Engineer: A tyrosine on a loop marks the site where this 65-residue minibinder meets its target, the 26 kDa cytochrome c3 of Desulfomicrobium norvegicum.

The target is: ETFEIPESVTMSPKQFEGYTPKKGDVTFNHASHMDIACQQCHHTVPDTYTIESCMTEGCHDNIKERTEISSVYRTFHTTKDSEKSCVGCHRELKRQGPSDAPLACNSCHVQ

The starting binder is: QNFKVRFYRLEFKGMRILMDVAIIGKNAIFMVEGKKSIVVPLSELPVEDESLREKAKEVLKKIFQ

Co-folded model of the target and the binder:
Amino acid sequence: ETFEIPESVTMSPKQFEGYTPKKGDVTFNHASHMDIACQQCHHTVPDTYTIESCMTEGCHDNIKERTEISSVYRTFHTTKDSEKSCVGCHRELKRQGPSDAPLACNSCHVQ
Amino acid sequence: QNFKVRFYRLEFKGMRILMDVAIIGKNAIFMVEGKKSIVVPLSELPVEDESLREKAKEVLKKIFQ
């Protein structure tokens, strides 16, 4: 089966009813991450052979708790070595040498 | 512009390997977790899915060399 993958995706917790985000949306670019196997981010692919949003209901959909594995916040900002996230990976790249991967809040979030 | 991705479940020396094949412009990028990707021009790839799966097995050998 062939999946059609958008070059960029706008990620917003506004999809969660009753939640008012403190920061703007994040635009993710797949094209700049094509050196990374899909399953490194989409960790359910080896089991399901399908691609889903991180914030799919029943997955990372918890906007109230920041420390839970189901947390939207944790999913994108965790720095634990055993977990993959945007911030975690970008911090590691910066630690290894010069990198253009964004780390500042407003470098990821639209103002 | 959207990309196209296929997943191939392959066996290599008794291991089950998931290979991602992303088609971007005139190239295909063959990816396995934890290994360097390999880029192959589409002009060098077969059109039929079963033949592409056989090509992916060849690429897998190069990835694990």

Analyst: Every structure and binding effect here, however believable, is computed rather than measured. The binder's first strand pairs with the target's backbone at Phe3 and Ile5, while its other strands cover target Met34, Cys38, Gln39 and that tyrosine, Tyr49.

Engineer: Should binder Leu18 to Tyr be considered a gain-of-binding mutation?

Analyst: No, it is predicted to lose binding. Leucine rests against target Gln39, Val45, Pro46 and Tyr49. Tyrosine keeps the backbone hydrogen bond to Gln39 but loses the packing on Gln39 and Val45, suggesting that a branched side chain fits better.

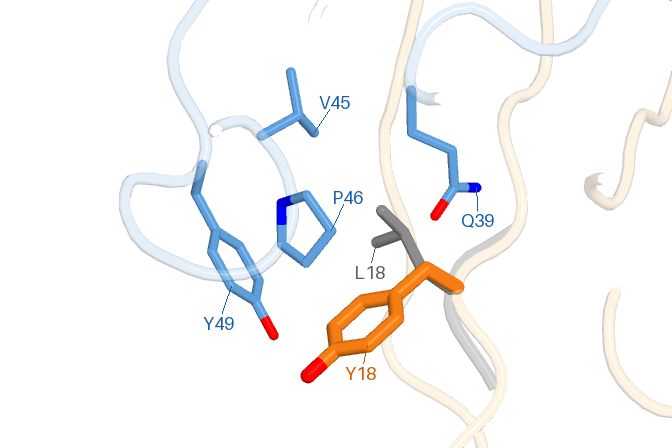
Leu18 to Tyr is shown with the old side chain gray, the new one orange, and target Gln39, Val45, Pro46 and Tyr49 blue. In every panel, a dashed line is a polar contact in that particular model; some don't hold up in repeat predictions, and the text doesn't count them.

Engineer: Does Asn2 to Thr reduce the binder's affinity?

Analyst: No, it raises the predicted affinity. Threonine keeps asparagine's contact with target Ile5 and adds a hydrogen bond to target Glu4. It also favors strands, which may steady the pairing. Thr2 enters the working design.

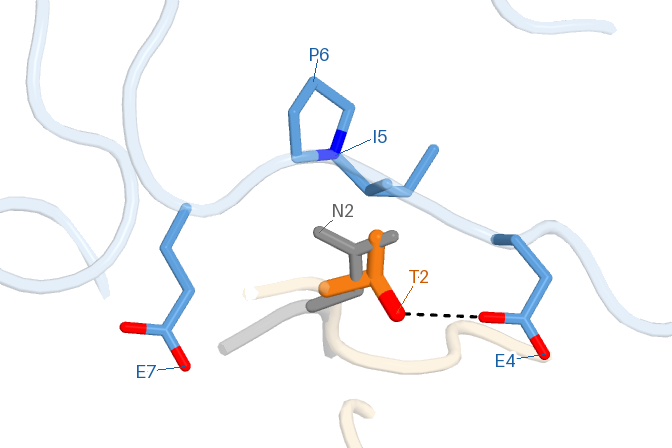
Asn2 to Thr appears beside target Glu4, Ile5, Pro6 and Glu7.

Engineer: Does a variant with Phe7 to Val, Asp20 to Leu and Glu33 to Ser outperform the working design?

Analyst: No, it is predicted to underperform badly, with no reliable placement on the target. Valine probably cannot fill the ring's space among target Phe3, Cys38, Val45 and Ile51, and leucine cannot reproduce aspartate's hydrogen bond to the Cys38 backbone. The round isolates none of the three.

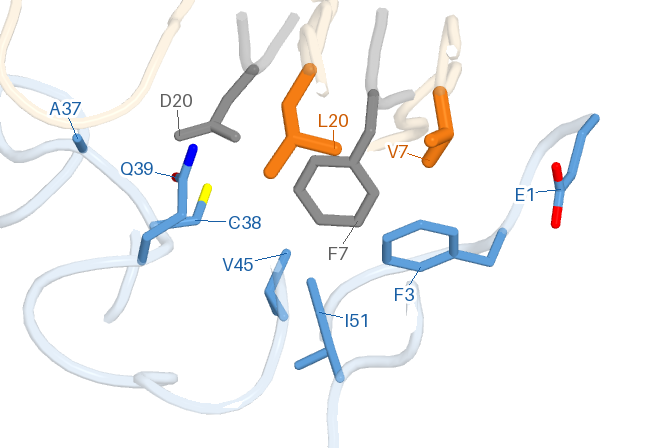
Phe7 to Val and Asp20 to Leu appear with target residues including Phe3, Cys38, Val45 and Ile51.

Engineer: Does Glu33 to Lys make this a better binder?

Analyst: Yes, slightly, in the prediction. Lysine still touches target Gln39 and Gln40 and adds a salt bridge to target Glu83, while binder Asp20 gains hydrogen bonds to Gln39. Either could help, and Lys33 is kept.

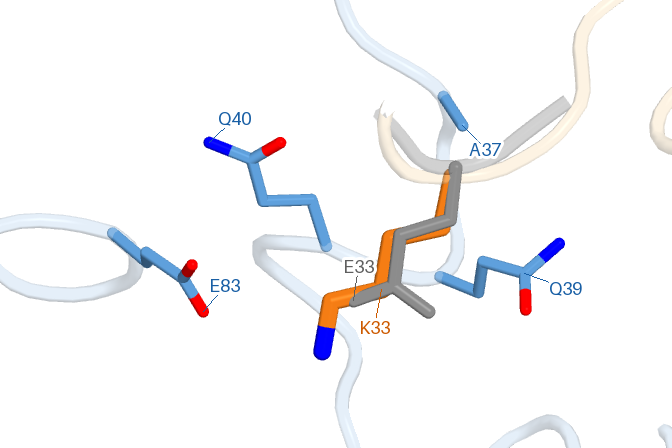
Glu33 to Lys is drawn with target Ala37, Gln39, Gln40 and Glu83.

Engineer: How do Lys35 to Arg, Ser37 to Ala and Leu45 to Ile affect the thermodynamic favorability of binding?

Analyst: It is predicted to go up, and all three join the working design. Alanine settles against target Asp35, where serine has no lasting contact. The other two positions make no steady target contact before or after, but the credit cannot be divided.

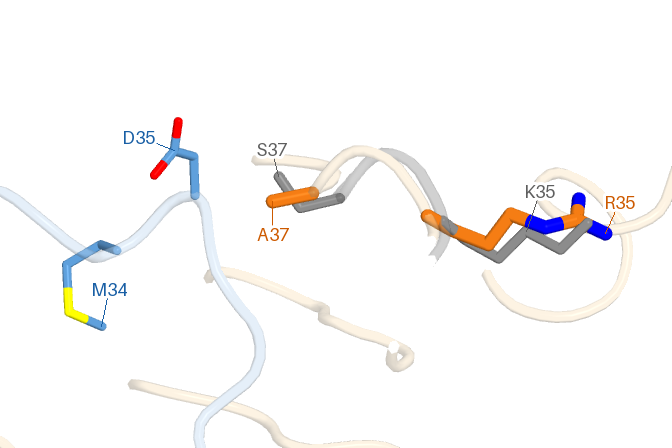
Ser37 to Ala and Lys35 to Arg are shown with target Met34 and Asp35.

Engineer: Do Gln1 to His, Lys4 to Tyr and Arg9 to Trp count as a gain-of-binding variant?

Analyst: No, the predicted loss is large. Histidine keeps the contacts with target Glu7, and tryptophan adds contacts at target Pro46 and Tyr49. Tyrosine still touches target Thr2 but gives up lysine's salt bridge to target Glu4, one possible cause.

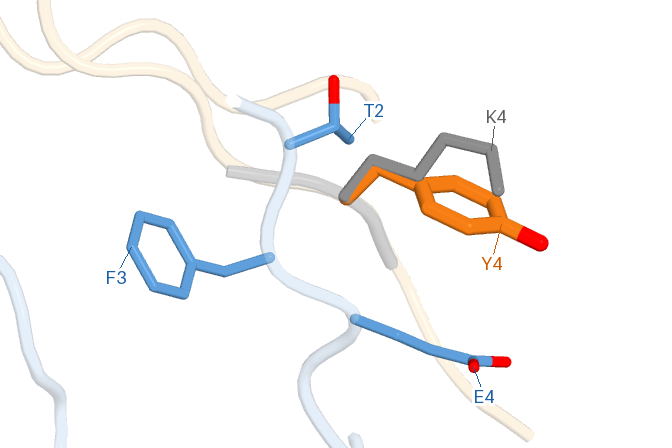
Lys4 to Tyr appears beside target Thr2, Phe3 and Glu4.

Engineer: Does Arg9 to Glu reduce affinity?

Analyst: No, it leaves the computed affinity about where it is. Packing against target Tyr49 gives way to a hydrogen bond with it, so positive charge seems dispensable here. The working design keeps Arg9.

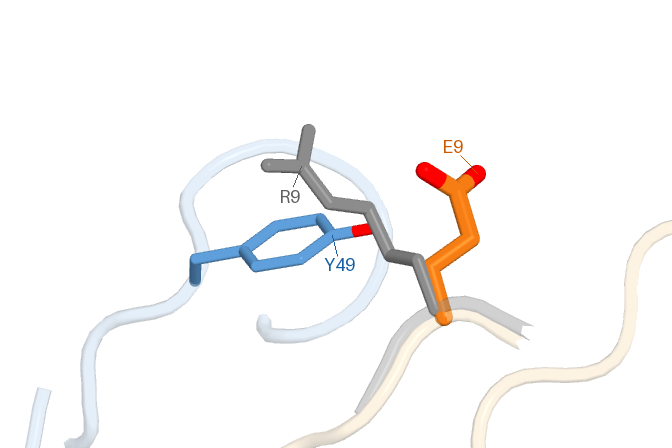
Arg9 to Glu is drawn with target Tyr49.

Engineer: Does the Ile29 to Trp variant outperform the working design?

Analyst: No, it is predicted to underperform. Both side chains lie against target Met34, but with tryptophan, binder Val5 loses target Cys38 and Ile51, and binder Phe3 loses target Pro6. The extra bulk may shift the first strand.

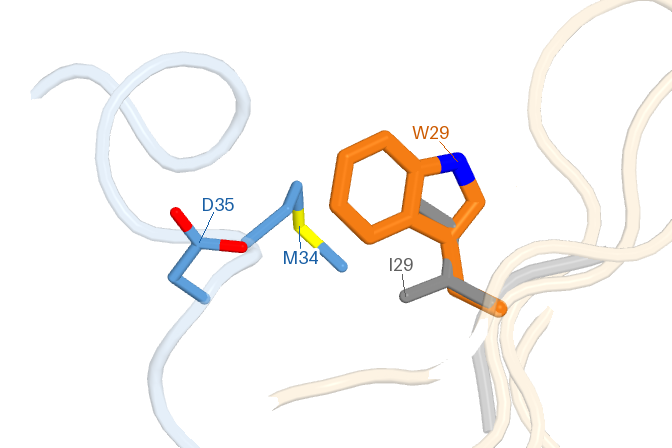
Ile29 to Trp is shown near target Met34 and Asp35.

Engineer: Do Thr2 to Asn, Lys33 to Leu and Ala37 to Pro make a better binder?

Analyst: No, a worse one, as modelled. Asparagine loses the hydrogen bond to target Glu4, undoing an earlier gain, though the others may contribute. Proline still touches target Asp35. Leucine keeps target Gln39, lysine's only partner now that the working design no longer shows the bridge to target Glu83.

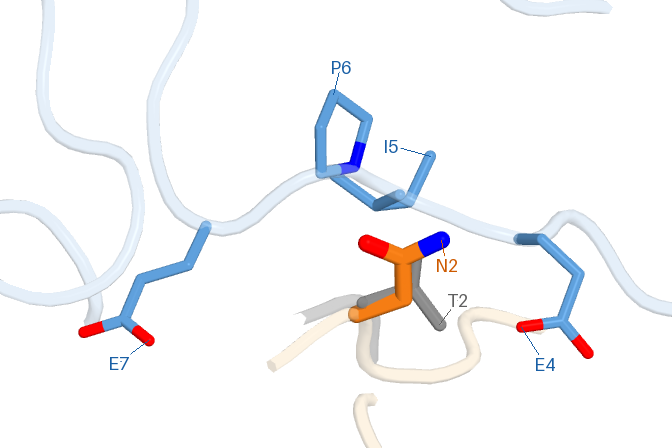
Thr2 to Asn appears with target Glu4, Ile5, Pro6 and Glu7.

Engineer: How does Arg9 to Trp alone affect the favorability of binding?

Analyst: It is essentially unaffected in the prediction, so Arg9 stays. Tryptophan reaches target Pro46 and hydrogen-bonds to target Tyr49, but binder Leu18 loses target Val45 and Tyr49. The earlier triple's loss therefore probably involves binder His1, Tyr4 or the combination.

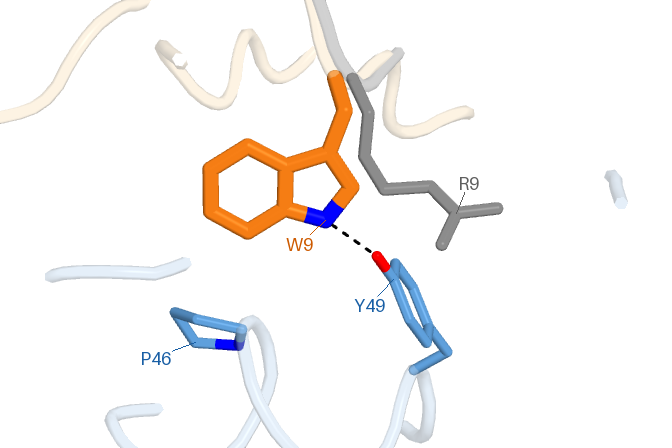
Arg9 to Trp is drawn beside target Pro46 and Tyr49.

Engineer: Should Val5 to Asp be considered a gain-of-binding mutation?

Analyst: No, predicted binding falls sharply, and the binder's position becomes uncertain. Valine pairs its backbone with target Phe3 and nestles among target Ile5, Cys38 and Ile51. Burying a charge in that nonpolar patch is probably costly.

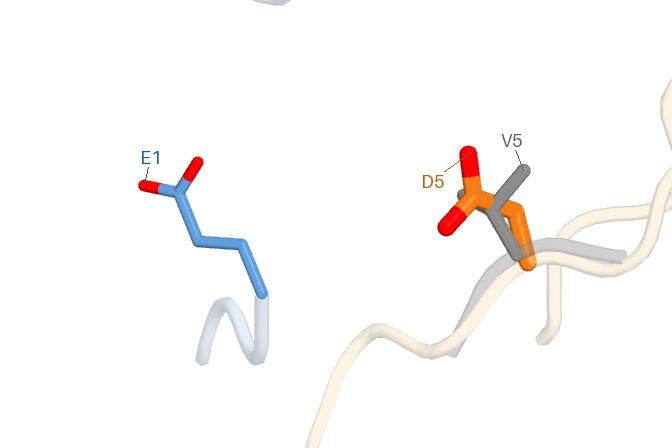
Val5 to Asp is shown near target Glu1, with the old binder laid onto the new pose.

Engineer: Does Val5 to Phe reduce affinity?

Analyst: Yes, it greatly reduces the expected affinity, again leaving no trustworthy arrangement. Phenylalanine is nonpolar too, so the space among target Ile5, Cys38 and Ile51 apparently selects for size and shape as well.

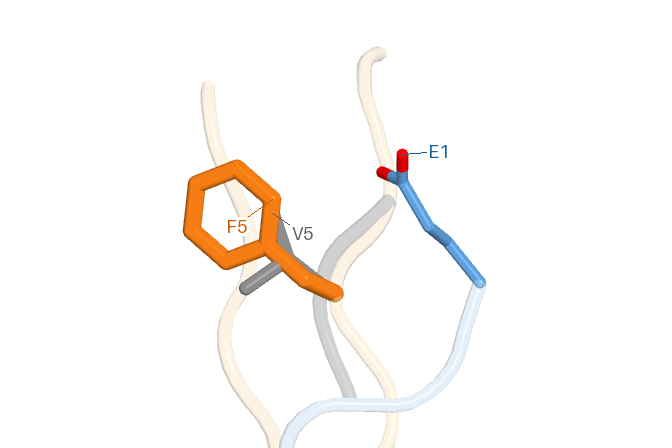
Val5 to Phe appears near target Glu1, with the old binder superimposed on the new pose.

Engineer: Does a variant with Gln1 to Asn, Val5 to Asn and Lys33 to Asn outperform the working design?

Analyst: No, it falls far behind in the prediction, with no dependable contacts to read. A polar amide replacing valine against target Ile5, Cys38 and Ile51 is a plausible cause, though this round does not isolate it.

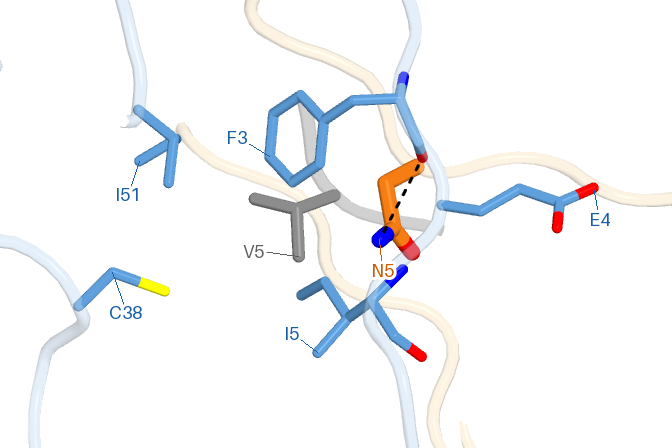
Val5 to Asn is drawn with target Phe3, Glu4, Ile5, Cys38 and Ile51.

Engineer: Do Arg9 to Glu, Asp20 to Met and Ile29 to Trp make a better binder?

Analyst: No, a far worse one is predicted, and its docking is unresolved. Alone, Glu9 is neutral and Trp29 harmful. Methionine may deepen the loss because it cannot replace aspartate's hydrogen bonds to target Cys38 and Gln39.

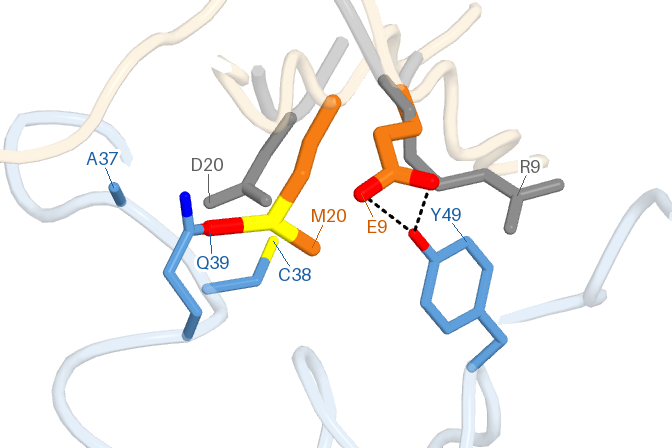
Asp20 to Met and Arg9 to Glu appear with target Ala37, Cys38, Gln39 and Tyr49.

Engineer: How is the favorability of binding affected by Lys4 to His, Asp20 to Phe and Ala37 to His?

Analyst: It is computed to drop steeply, with no convincing complex. The old residues supply a salt bridge to target Glu4, hydrogen bonds to target Cys38 and Gln39, and a contact with target Asp35. Putting a ring at any of these positions could hurt.

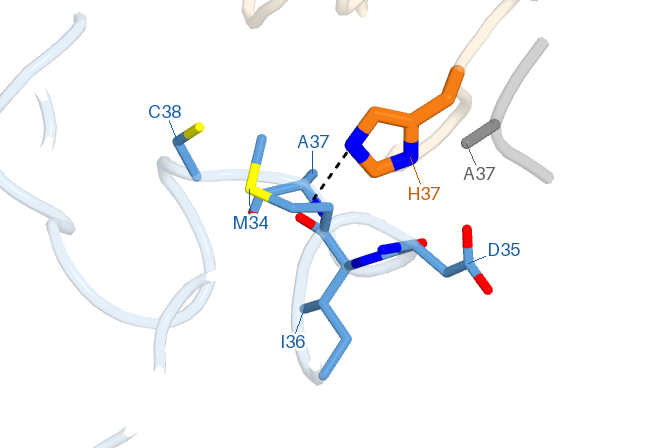
Ala37 to His is shown beside target Met34 through Cys38.

Engineer: Should Gln1 to Pro be considered a gain-of-binding mutation?

Analyst: No, its predicted effect is neutral, and Gln1 stays. Both residues touch target Glu7 and pair with it backbone to backbone, which may be why the side chain matters little.

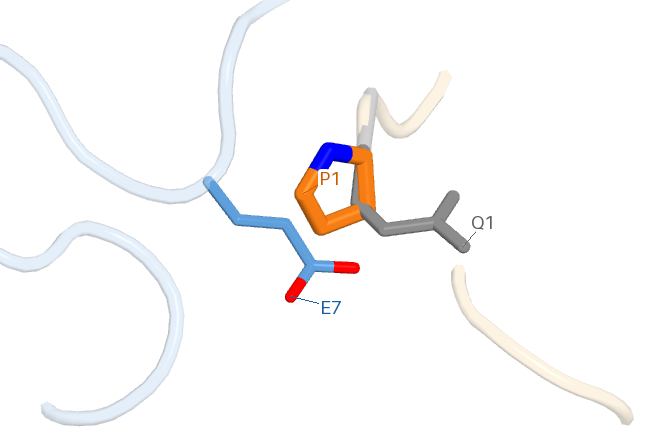
Gln1 to Pro is drawn with target Glu7.

Engineer: Which design comes out best?

Analyst: The one carrying Asn2 to Thr, Glu33 to Lys, Lys35 to Arg, Ser37 to Ala and Leu45 to Ile. It is predicted to bind far better than the start, with moderate confidence in its interface.

Its sequence is: QTFKVRFYRLEFKGMRILMDVAIIGKNAIFMVKGRKAIVVPLSEIPVEDESLREKAKEVLKKIFQ

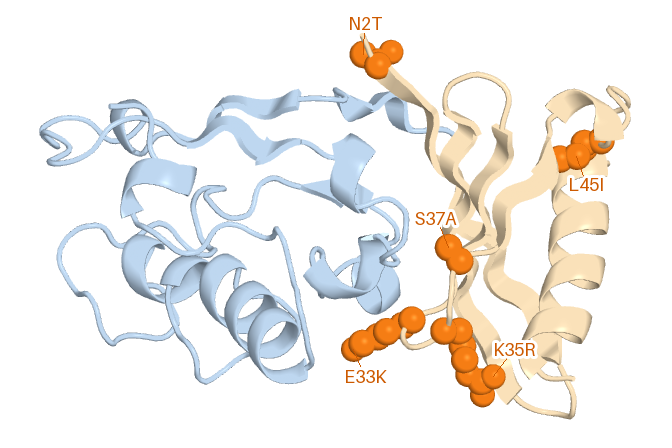
The whole final complex shows the target pale blue, the binder pale orange, and side chains that differ from the start as orange spheres.

Engineer: What does this target want from a binder?

Analyst: The predictions favor a strand paired along target Phe3 to Glu7, with a small, branched, nonpolar residue at binder position 5, where both aspartate and phenylalanine fare badly. They prefer threonine to asparagine at binder position 2, facing target Glu4, and aliphatic Leu18 and Ile29 to the aromatics tried there.

Binder Phe7 in the nonpolar patch, Asp20 at the target backbone, Lys4 opposite target Glu4 and a small Ala37 also look worth keeping, although they change only in combinations. Binder Lys33 offers a slight predicted benefit, while positions 1 and 9 tolerate the single mutations tried. Avoid crowding the nonpolar contacts, burying charge among them, or trading away the binder's polar anchors.